# A minibinder for a gammaproteobacterial acyltransferase

The target is an acyltransferase from Gammaproteobacteria.

Target sequence: MKNFFFKKIYIKLFGKIAYAKRIGVKIGEGCRIYISSWGTEPDMVEVGNNVTITSEVVILTHDGSTCLITDSNGDRYYRYAPVKIGDNVFIGYRSIILPGIEIGNNVIVAAGSVVTKSIPDNSVVAGNPAKVIKTFDEYREKIMSS

Starting binder: QPAEDMTIPELRQEINELWPQYVALEESGADKAEEARLLQRMLELNDYFNEKRGVSPEDDDNDPAAAAQQ

Here is the predicted structure of the unmutated complex.
Amino acid sequence: MKNFFFKKIYIKLFGKIAYAKRIGVKIGEGCRIYISSWGTEPDMVEVGNNVTITSEVVILTHDGSTCLITDSNGDRYYRYAPVKIGDNVFIGYRSIILPGIEIGNNVIVAAGSVVTKSIPDNSVVAGNPAKVIKTFDEYREKIMSS
Amino acid sequence: QPAEDMTIPELRQEINELWPQYVALEESGADKAEEARLLQRMLELNDYFNEKRGVSPEDDDNDPAAAAQQ
Repeated sequence: MKNFFFKKIYIKLFGKIAYAKRIGVKIGEGCRIYISSWGTEPDMVEVGNNVTITSEVVILTHDGSTCLITDSNGDRYYRYAPVKIGDNVFIGYRSIILPGIEIGNNVIVAAGSVVTKSIPDNSVVAGNPAKVIKTFDEYREKIMSS
Repeated sequence: QPAEDMTIPELRQEINELWPQYVALEESGADKAEEARLLQRMLELNDYFNEKRGVSPEDDDNDPAAAAQQ
């Protein structure tokens, strides 16, 4: 009851941003957050200002596949790496952000992208694996010239 | 006070006041009837809080067409 219903009730009463902060996610101002799950290490996620994270985005801070690798003592390897998202970022529907990724400022991640490498400032990325397809400035200029 | 007649700040304030009371009862199990009453009250207050602010469920979770246009 407590874990599942607490999350559901809390989000209903206080919203997804309040819930994310309660479980340890650092979130700046002016954000629009449409996910409620932040993985098993939510305190390893930092989100800047004016960030939109759309529905069904998955943020990973833990590489579960390392469970197939054992050290010389037979113990499983565990990999944890933080995720940091800068300011003025839009993360499109159903994108996946891998552990250890830093997303810079003024970035658009197109819907359905799998972000496998950190993204520099002023970028629009798309695909699986995600690649820079243009600068944010180029995107802005195209929108403003219509 | 009926939730229908409450202002947006009053609705938020009462939800905030009831929440720790609800959590305490849920954790202890001491009074299941009061626990349910508090939950029902908070959910009612929240419905009016969202209605008076003009918050739409469609705006909150499910605009994949807008997201996909990026």

All structures and binding outcomes here come from computation, not from measurement.

## Y22F, E26I, N46D

How does the starting binder respond to these swaps?

They are predicted to impair binding severely, leaving no reliable pose. In the parent sequence, Asn46 on helix 2 hydrogen-bonds to the backbone of target Lys12 and rests against Leu13. Aspartate lacks the amide hydrogens to donate such a bond. Binder Tyr22 and Glu26 only graze the target's N-terminal region, but may also contribute.

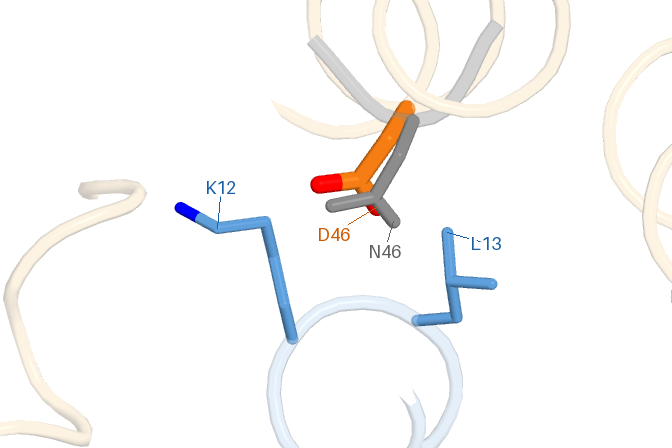
N46D overlaid on the parent pose near target Lys12 and Leu13, with the old side chain gray, the new one orange and target residues blue. These views use one predicted model apiece and draw its polar contacts as dashes; the discussion ignores those that don't recur across predictions.

## W19F, N46L, P64Y

What follows from this combination?

It is predicted to impair binding greatly, and placement becomes uncertain. Binder Trp19, on helix 1, lies against target Phe6, Ile9, Tyr10, Leu13 and Phe14. Phenylalanine offers that hydrophobic patch less surface, and Leu46 has no hydrogen-bonding side chain. Binder Pro64 has no stable contact to lose.

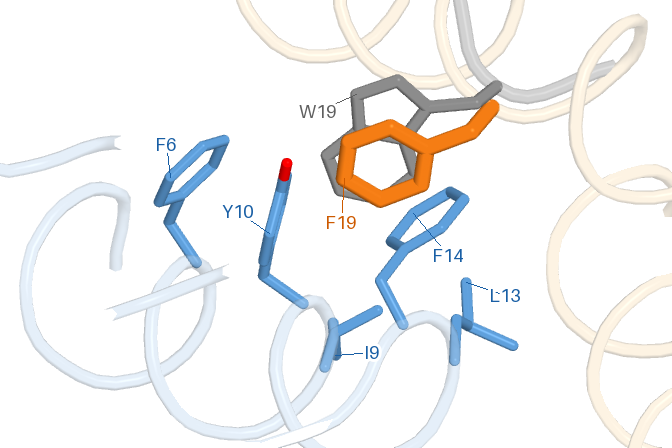
W19F overlaid near target Phe6, Ile9, Tyr10, Leu13 and Phe14.

## E26G, E35R, L43N

How does this variant fare?

These swaps are predicted to impair binding sharply, with no dependable pose. Binder Leu43 leans on target Lys12, whose long hydrocarbon stem probably suits leucine better than polar asparagine. Gly26 may also loosen helix 1, while binder Glu35 has no regular partner.

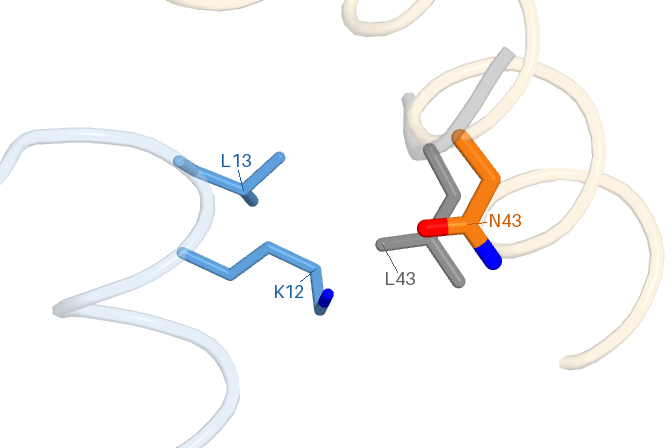
L43N overlaid near target Lys12 and Leu13.

## N16Y, E35H, P64M

What do these replacements do?

The trio is predicted to impair binding heavily, and no convincing complex forms. Binder Asn16 only brushes target Phe14, and neither Glu35 nor Pro64 holds a contact, so the contacts do not explain the loss.

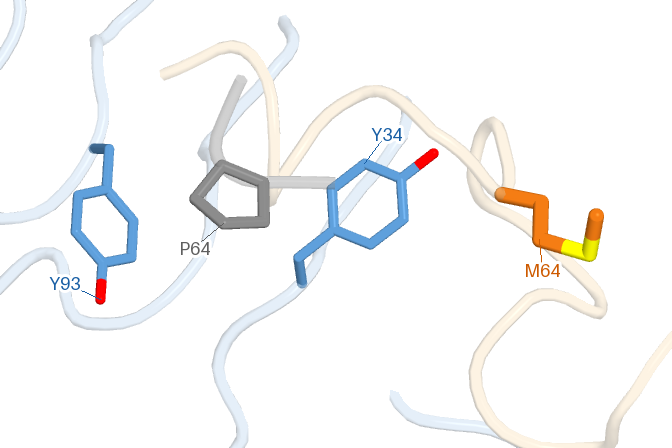
P64M overlaid near target Tyr34 and Tyr93.

## N16T, L39D, P64Q

Does this step help or hurt?

It is predicted to impair binding, and the pose is unreliable. Binder Leu39, on helix 2, meets target Ile9, so aspartate would put a charge beside a hydrophobic side chain. The swaps at the lightly engaged binder positions 16 and 64 may share responsibility.

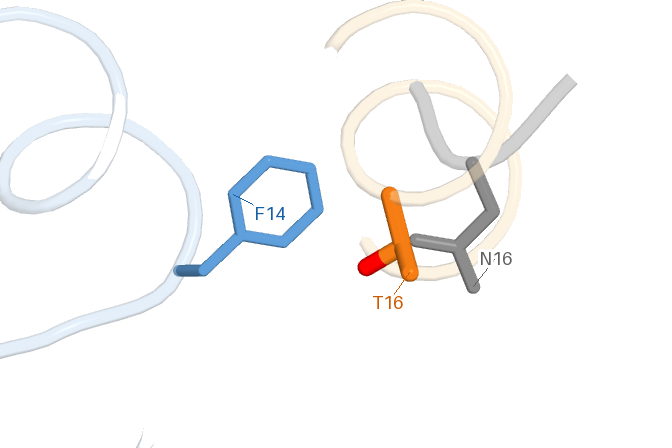
N16T overlaid near target Phe14.

## N16L, E27Y, M42L

How does this set compare with the parent sequence?

It is predicted to impair binding substantially, leaving the placement unresolved. Binder Met42 nestles against target Leu13, and branched leucine may not reproduce its flexible reach. Binder positions 16 and 27 offer little or no contact to lose.

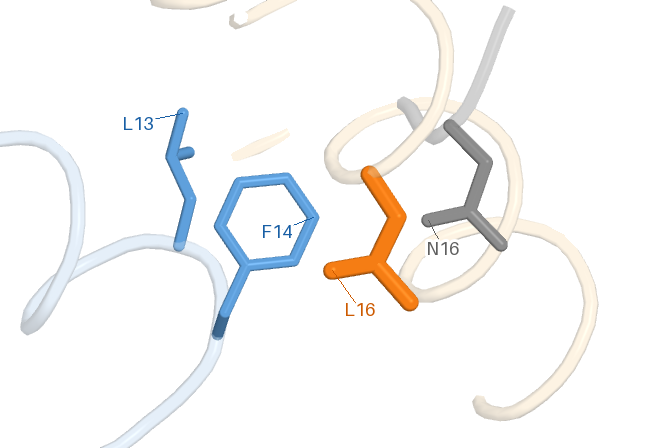
N16L overlaid near target Leu13 and Phe14.

## W19I, L43Q, N62Q

What happens with these swaps?

They are predicted to impair binding drastically, with no trustworthy pose. Isoleucine cannot match binder Trp19's broad ring over the hydrophobic patch, and Gln43 puts a polar group where leucine meets target Lys12. Asn62, in the binder's loop, has no lasting contact.

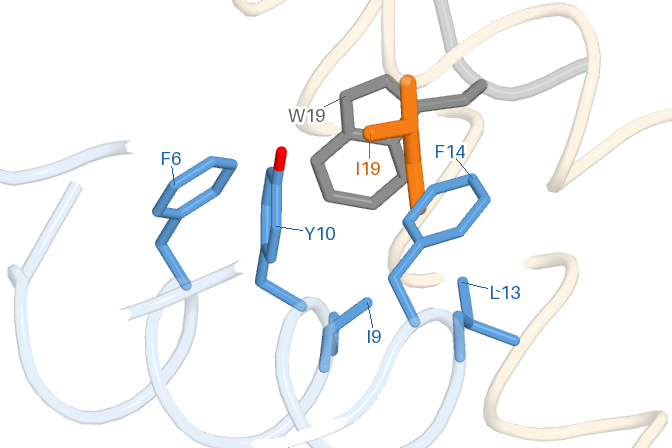
W19I near target Phe6, Ile9, Tyr10, Leu13 and Phe14.

## L43R, N46D, P64N

Where does this combination lead?

It is predicted to impair binding severely, and the binder finds no clear position. Binder Arg43 could repel target Lys12, while Asp46 cannot donate a hydrogen bond to that residue's backbone. Binder position 64 has no contact at stake.

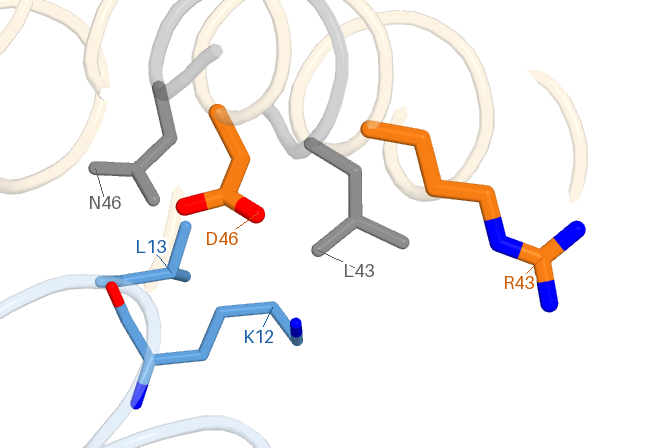
N46D and L43R overlaid near target Lys12 and Leu13.

## R12H, N16H, N46H

What is the effect of three histidines?

Together they are predicted to impair binding greatly, leaving the pose in doubt. Binder Arg12 and Asn46 hydrogen-bond to the backbones of target Leu13 and Lys12, respectively. Histidine can donate too, but its rigid ring probably has the wrong reach or angle.

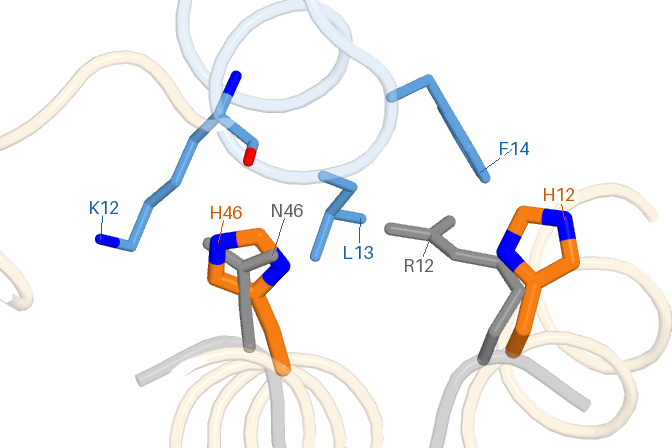
N46H and R12H near target Lys12, Leu13 and Phe14.

## I15V, E26Q, A68K

How do these swaps turn out?

They are predicted to impair binding sharply, without a credible pose. Binder Ile15, on helix 1, touches target Leu13 and Phe14, and the smaller valine may leave a gap. Binder Glu26 is peripheral and Ala68 has no steady partner.

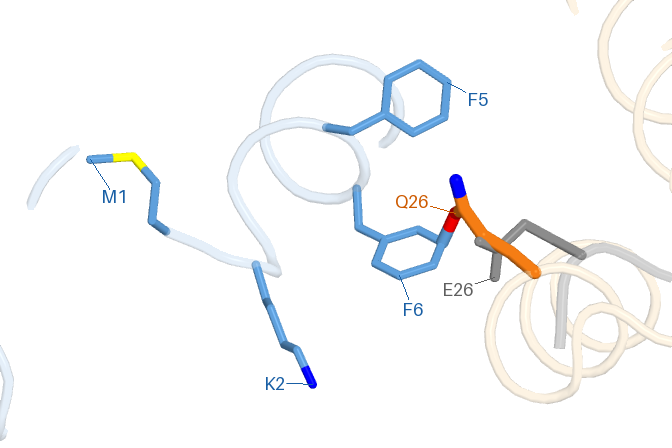
E26Q near target Met1, Lys2, Phe5 and Phe6.

## D60T, D61G, P64F

What comes of this set?

It is predicted to improve binding greatly and becomes the parent sequence. The pose shifts, and the binder's loop, previously just skimming target Lys16, engages. Thr60 rests on target Ile11 and forms a backbone-to-backbone hydrogen bond with Lys16. Gly61 bonds likewise with target Ile33, perhaps helped by glycine's flexibility.

On helix 3, the previously uninvolved position 64 now lays its phenylalanine against target Leu13, Phe14 and Gly15. Binder Asp59 gains packing and a hydrogen bond with target Tyr34, although Asp63 comes near the similarly charged target Glu29. No single swap can take the credit.

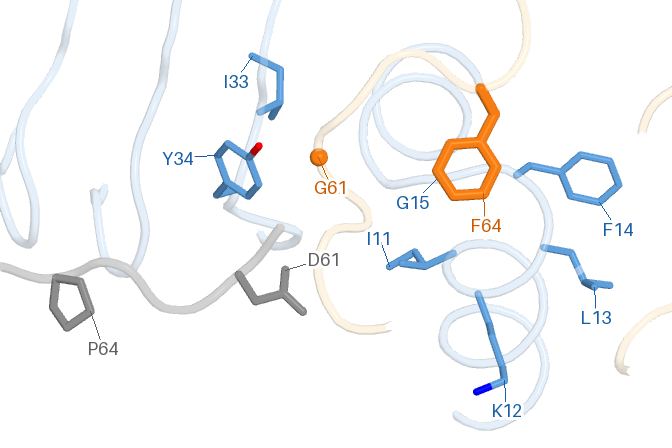
P64F and D61G, with the old binder overlaid on the new pose, near target Ile11 to Gly15, Ile33 and Tyr34.

## L39E, N46K, N62E

How does the parent sequence take these charges?

They are predicted to impair binding heavily. Binder Glu39 still meets target Ile9, now placing charge against it, and Glu62 makes only glancing contacts. Lys46 hydrogen-bonds to the backbones of both target Lys12 and Leu13, but binder Arg12 and Phe64 lose their hold on Leu13, possibly through crowding. Binder Tyr22 and Glu26 gain packing, while Lys32 approaches the like charge of target Lys2.

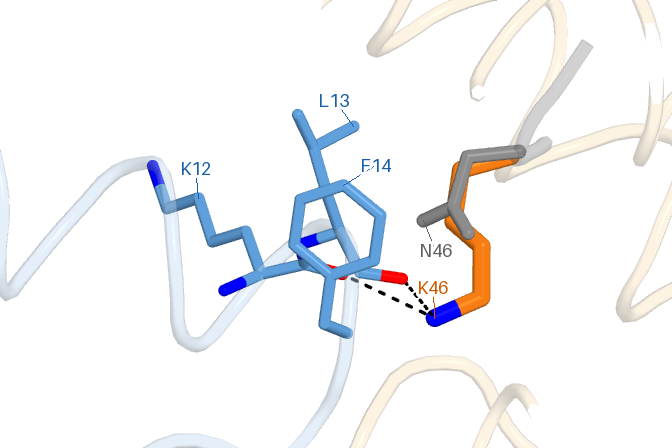
N46K near target Lys12, Leu13 and Phe14.

## T60M, N62Y, D63A

What do these loop swaps do?

They are predicted to impair binding severely. The pose moves, none of the new residues holds a contact, and binder Asp59 and Gly61 release target Tyr34 and Ile33. Ala63 removes the like-charge pairing with target Glu29, but any relief seems outweighed by the loop's detachment.

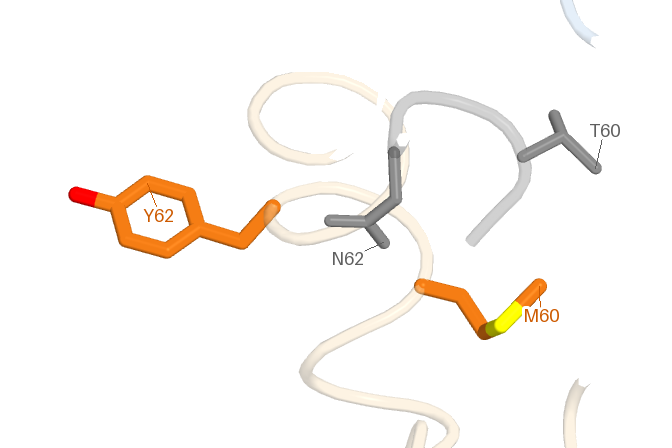
T60M and N62Y, with the old binder overlaid on the new pose and no target residue close enough to draw.

## T60D, G61D, N62Y

What if the original aspartates return alongside a tyrosine?

This step is predicted to impair binding greatly. In a shifted pose, binder Asp61 lies against target Arg32, but the loop's backbone bonds to Lys16 and Ile33 vanish, as does its grip on Ile11 and Tyr34. Binder Tyr62 only skims target Phe14 and Gly15. Phe64 is still present, so it apparently cannot secure this loop alone.

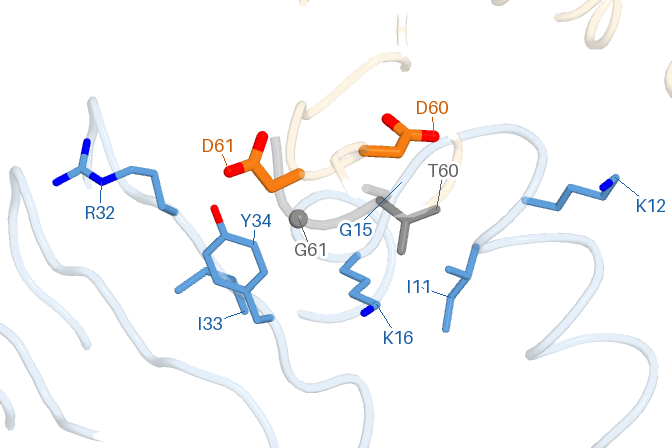
T60D and G61D near target Ile11, Lys16, Arg32, Ile33 and Tyr34.

## R12W, N46A, E58D

How does this variant compare?

It is predicted to impair binding drastically, and no reliable pose emerges. Bulky Trp12 and tiny Ala46 replace the binder side chains that hydrogen-bond to the backbones of target Leu13 and Lys12, a plausible cause. Binder Glu58 has no stable contact to give up.

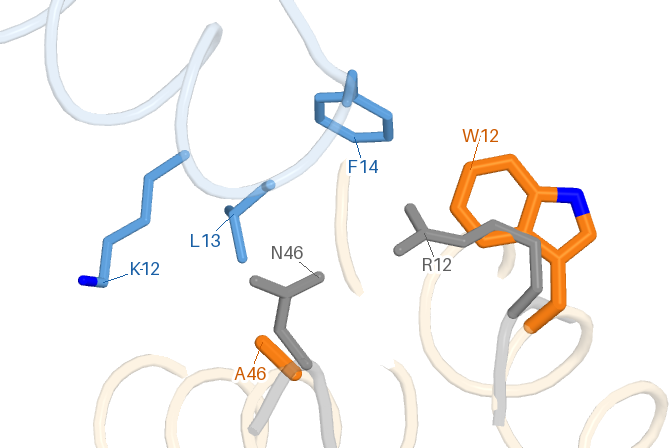
N46A and R12W overlaid near target Lys12, Leu13 and Phe14.

## N16L, E26M, T60D

What results from this combination?

It is predicted to impair binding substantially. Binder Leu16 still just brushes target Phe14, and Met26 trades glutamate's packing and backbone hydrogen bond at target Met1 for contact with Phe6. Asp60 loses threonine's hold on target Ile11 and Lys16, perhaps because a carboxylate suits Ile11 poorly. The bonds from binder Arg12 and Asp59 disappear too.

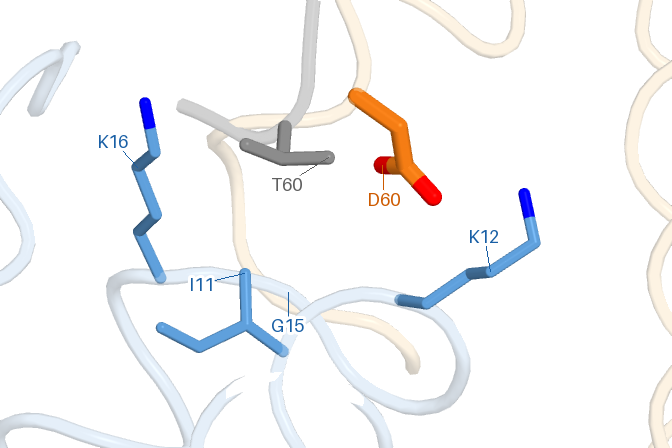
T60D near target Ile11, Lys12, Gly15 and Lys16.

## R12D, N16T, N46S

What happens with these small side chains?

They are predicted to impair binding sharply. Binder Ser46 keeps the bond to target Lys12's backbone but no longer rests on Leu13. Asp12 cannot replace arginine as a donor, and Thr16 loses touch with target Phe14. The pose shifts and binder Thr60 and Gly61 lose their bonds, suggesting that the helices help position the loop.

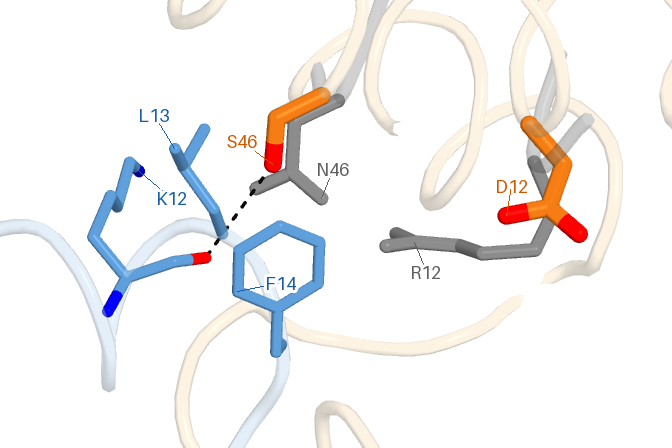
N46S and R12D near target Lys12, Leu13 and Phe14.

## I8L, N62T, Q69R

How does the binder fare with these swaps?

They are predicted to improve binding, and the variant becomes the parent sequence. Binder Thr62 grazes target Cys31 as well as asparagine's neighbors, Ile17 and Tyr34. Arg69 lightly touches the oppositely charged target Glu29, while position 8 stays out of contact. Binder Thr60 gains a further hydrogen bond to target Lys16. A better-seated loop could explain the gain, though no swap is isolated.

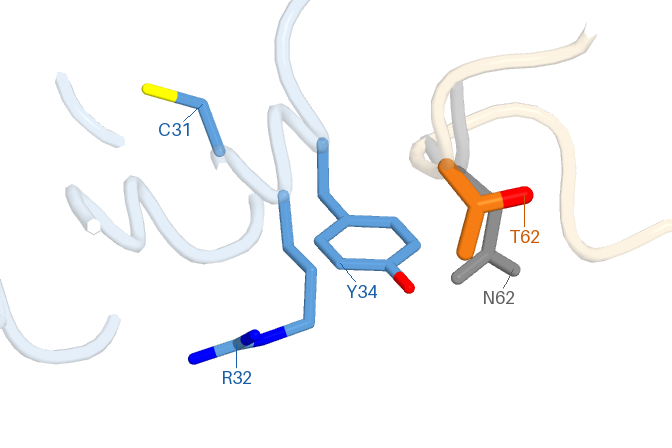
N62T near target Cys31, Arg32 and Tyr34.

## L39F, D59P, T62S

What does this set do?

It is predicted to impair binding severely, leaving placement uncertain. Proline removes the carboxylate of binder Asp59, which hydrogen-bonds to target Tyr34, and constrains the loop. Ser62 drops a methyl group, and Phe39 adds bulk where leucine only grazes target Phe5 and Ile9.

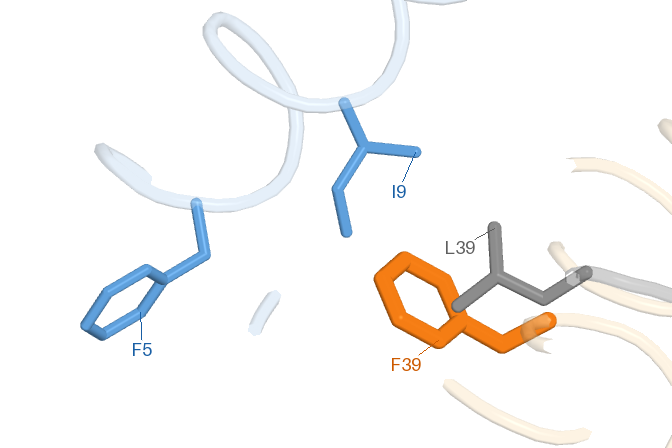
L39F near target Phe5 and Ile9.

## What this target wants from a binder

The best design carries I8L, D60T, D61G, N62T, P64F and Q69R. It has a confidently modelled interface and is predicted to bind far better than the starting binder.

Final sequence: QPAEDMTLPELRQEINELWPQYVALEESGADKAEEARLLQRMLELNDYFNEKRGVSPEDTGTDFAAAARQ

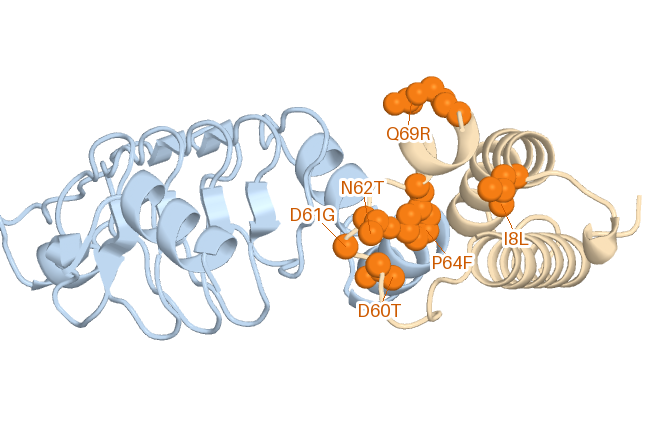
The final complex, with the target pale blue, the binder pale orange and side chains that differ from the start as orange spheres.

The predictions favor hydrophobic coverage of the target's N-terminal helical surface. Binder Trp19 supplies a broad aromatic ring, Ile15 meets target Phe14, Met42 meets Leu13, Leu43 meets Lys12, and Phe64 covers Leu13 to Gly15. Beside these, binder Arg12 and Asn46 supply hydrogen-bond donors of suitable reach for the target backbone, and Glu26 rests on target Met1.

They also favor a closely fitting binder loop: Asp59 for target Tyr34, small polar Thr60 for Ile11 and Lys16, flexible Gly61 for the Ile33 backbone, and compact Thr62 alongside.

Because swaps always come in groups, the warnings are inferences. The predictions disfavor shrinking binder Trp19, replacing Arg12 or Asn46, putting acidic residues at 39 or polar ones at 43, and placing aspartate, bulky residues or proline in the loop's target-facing stretch where the final design has none.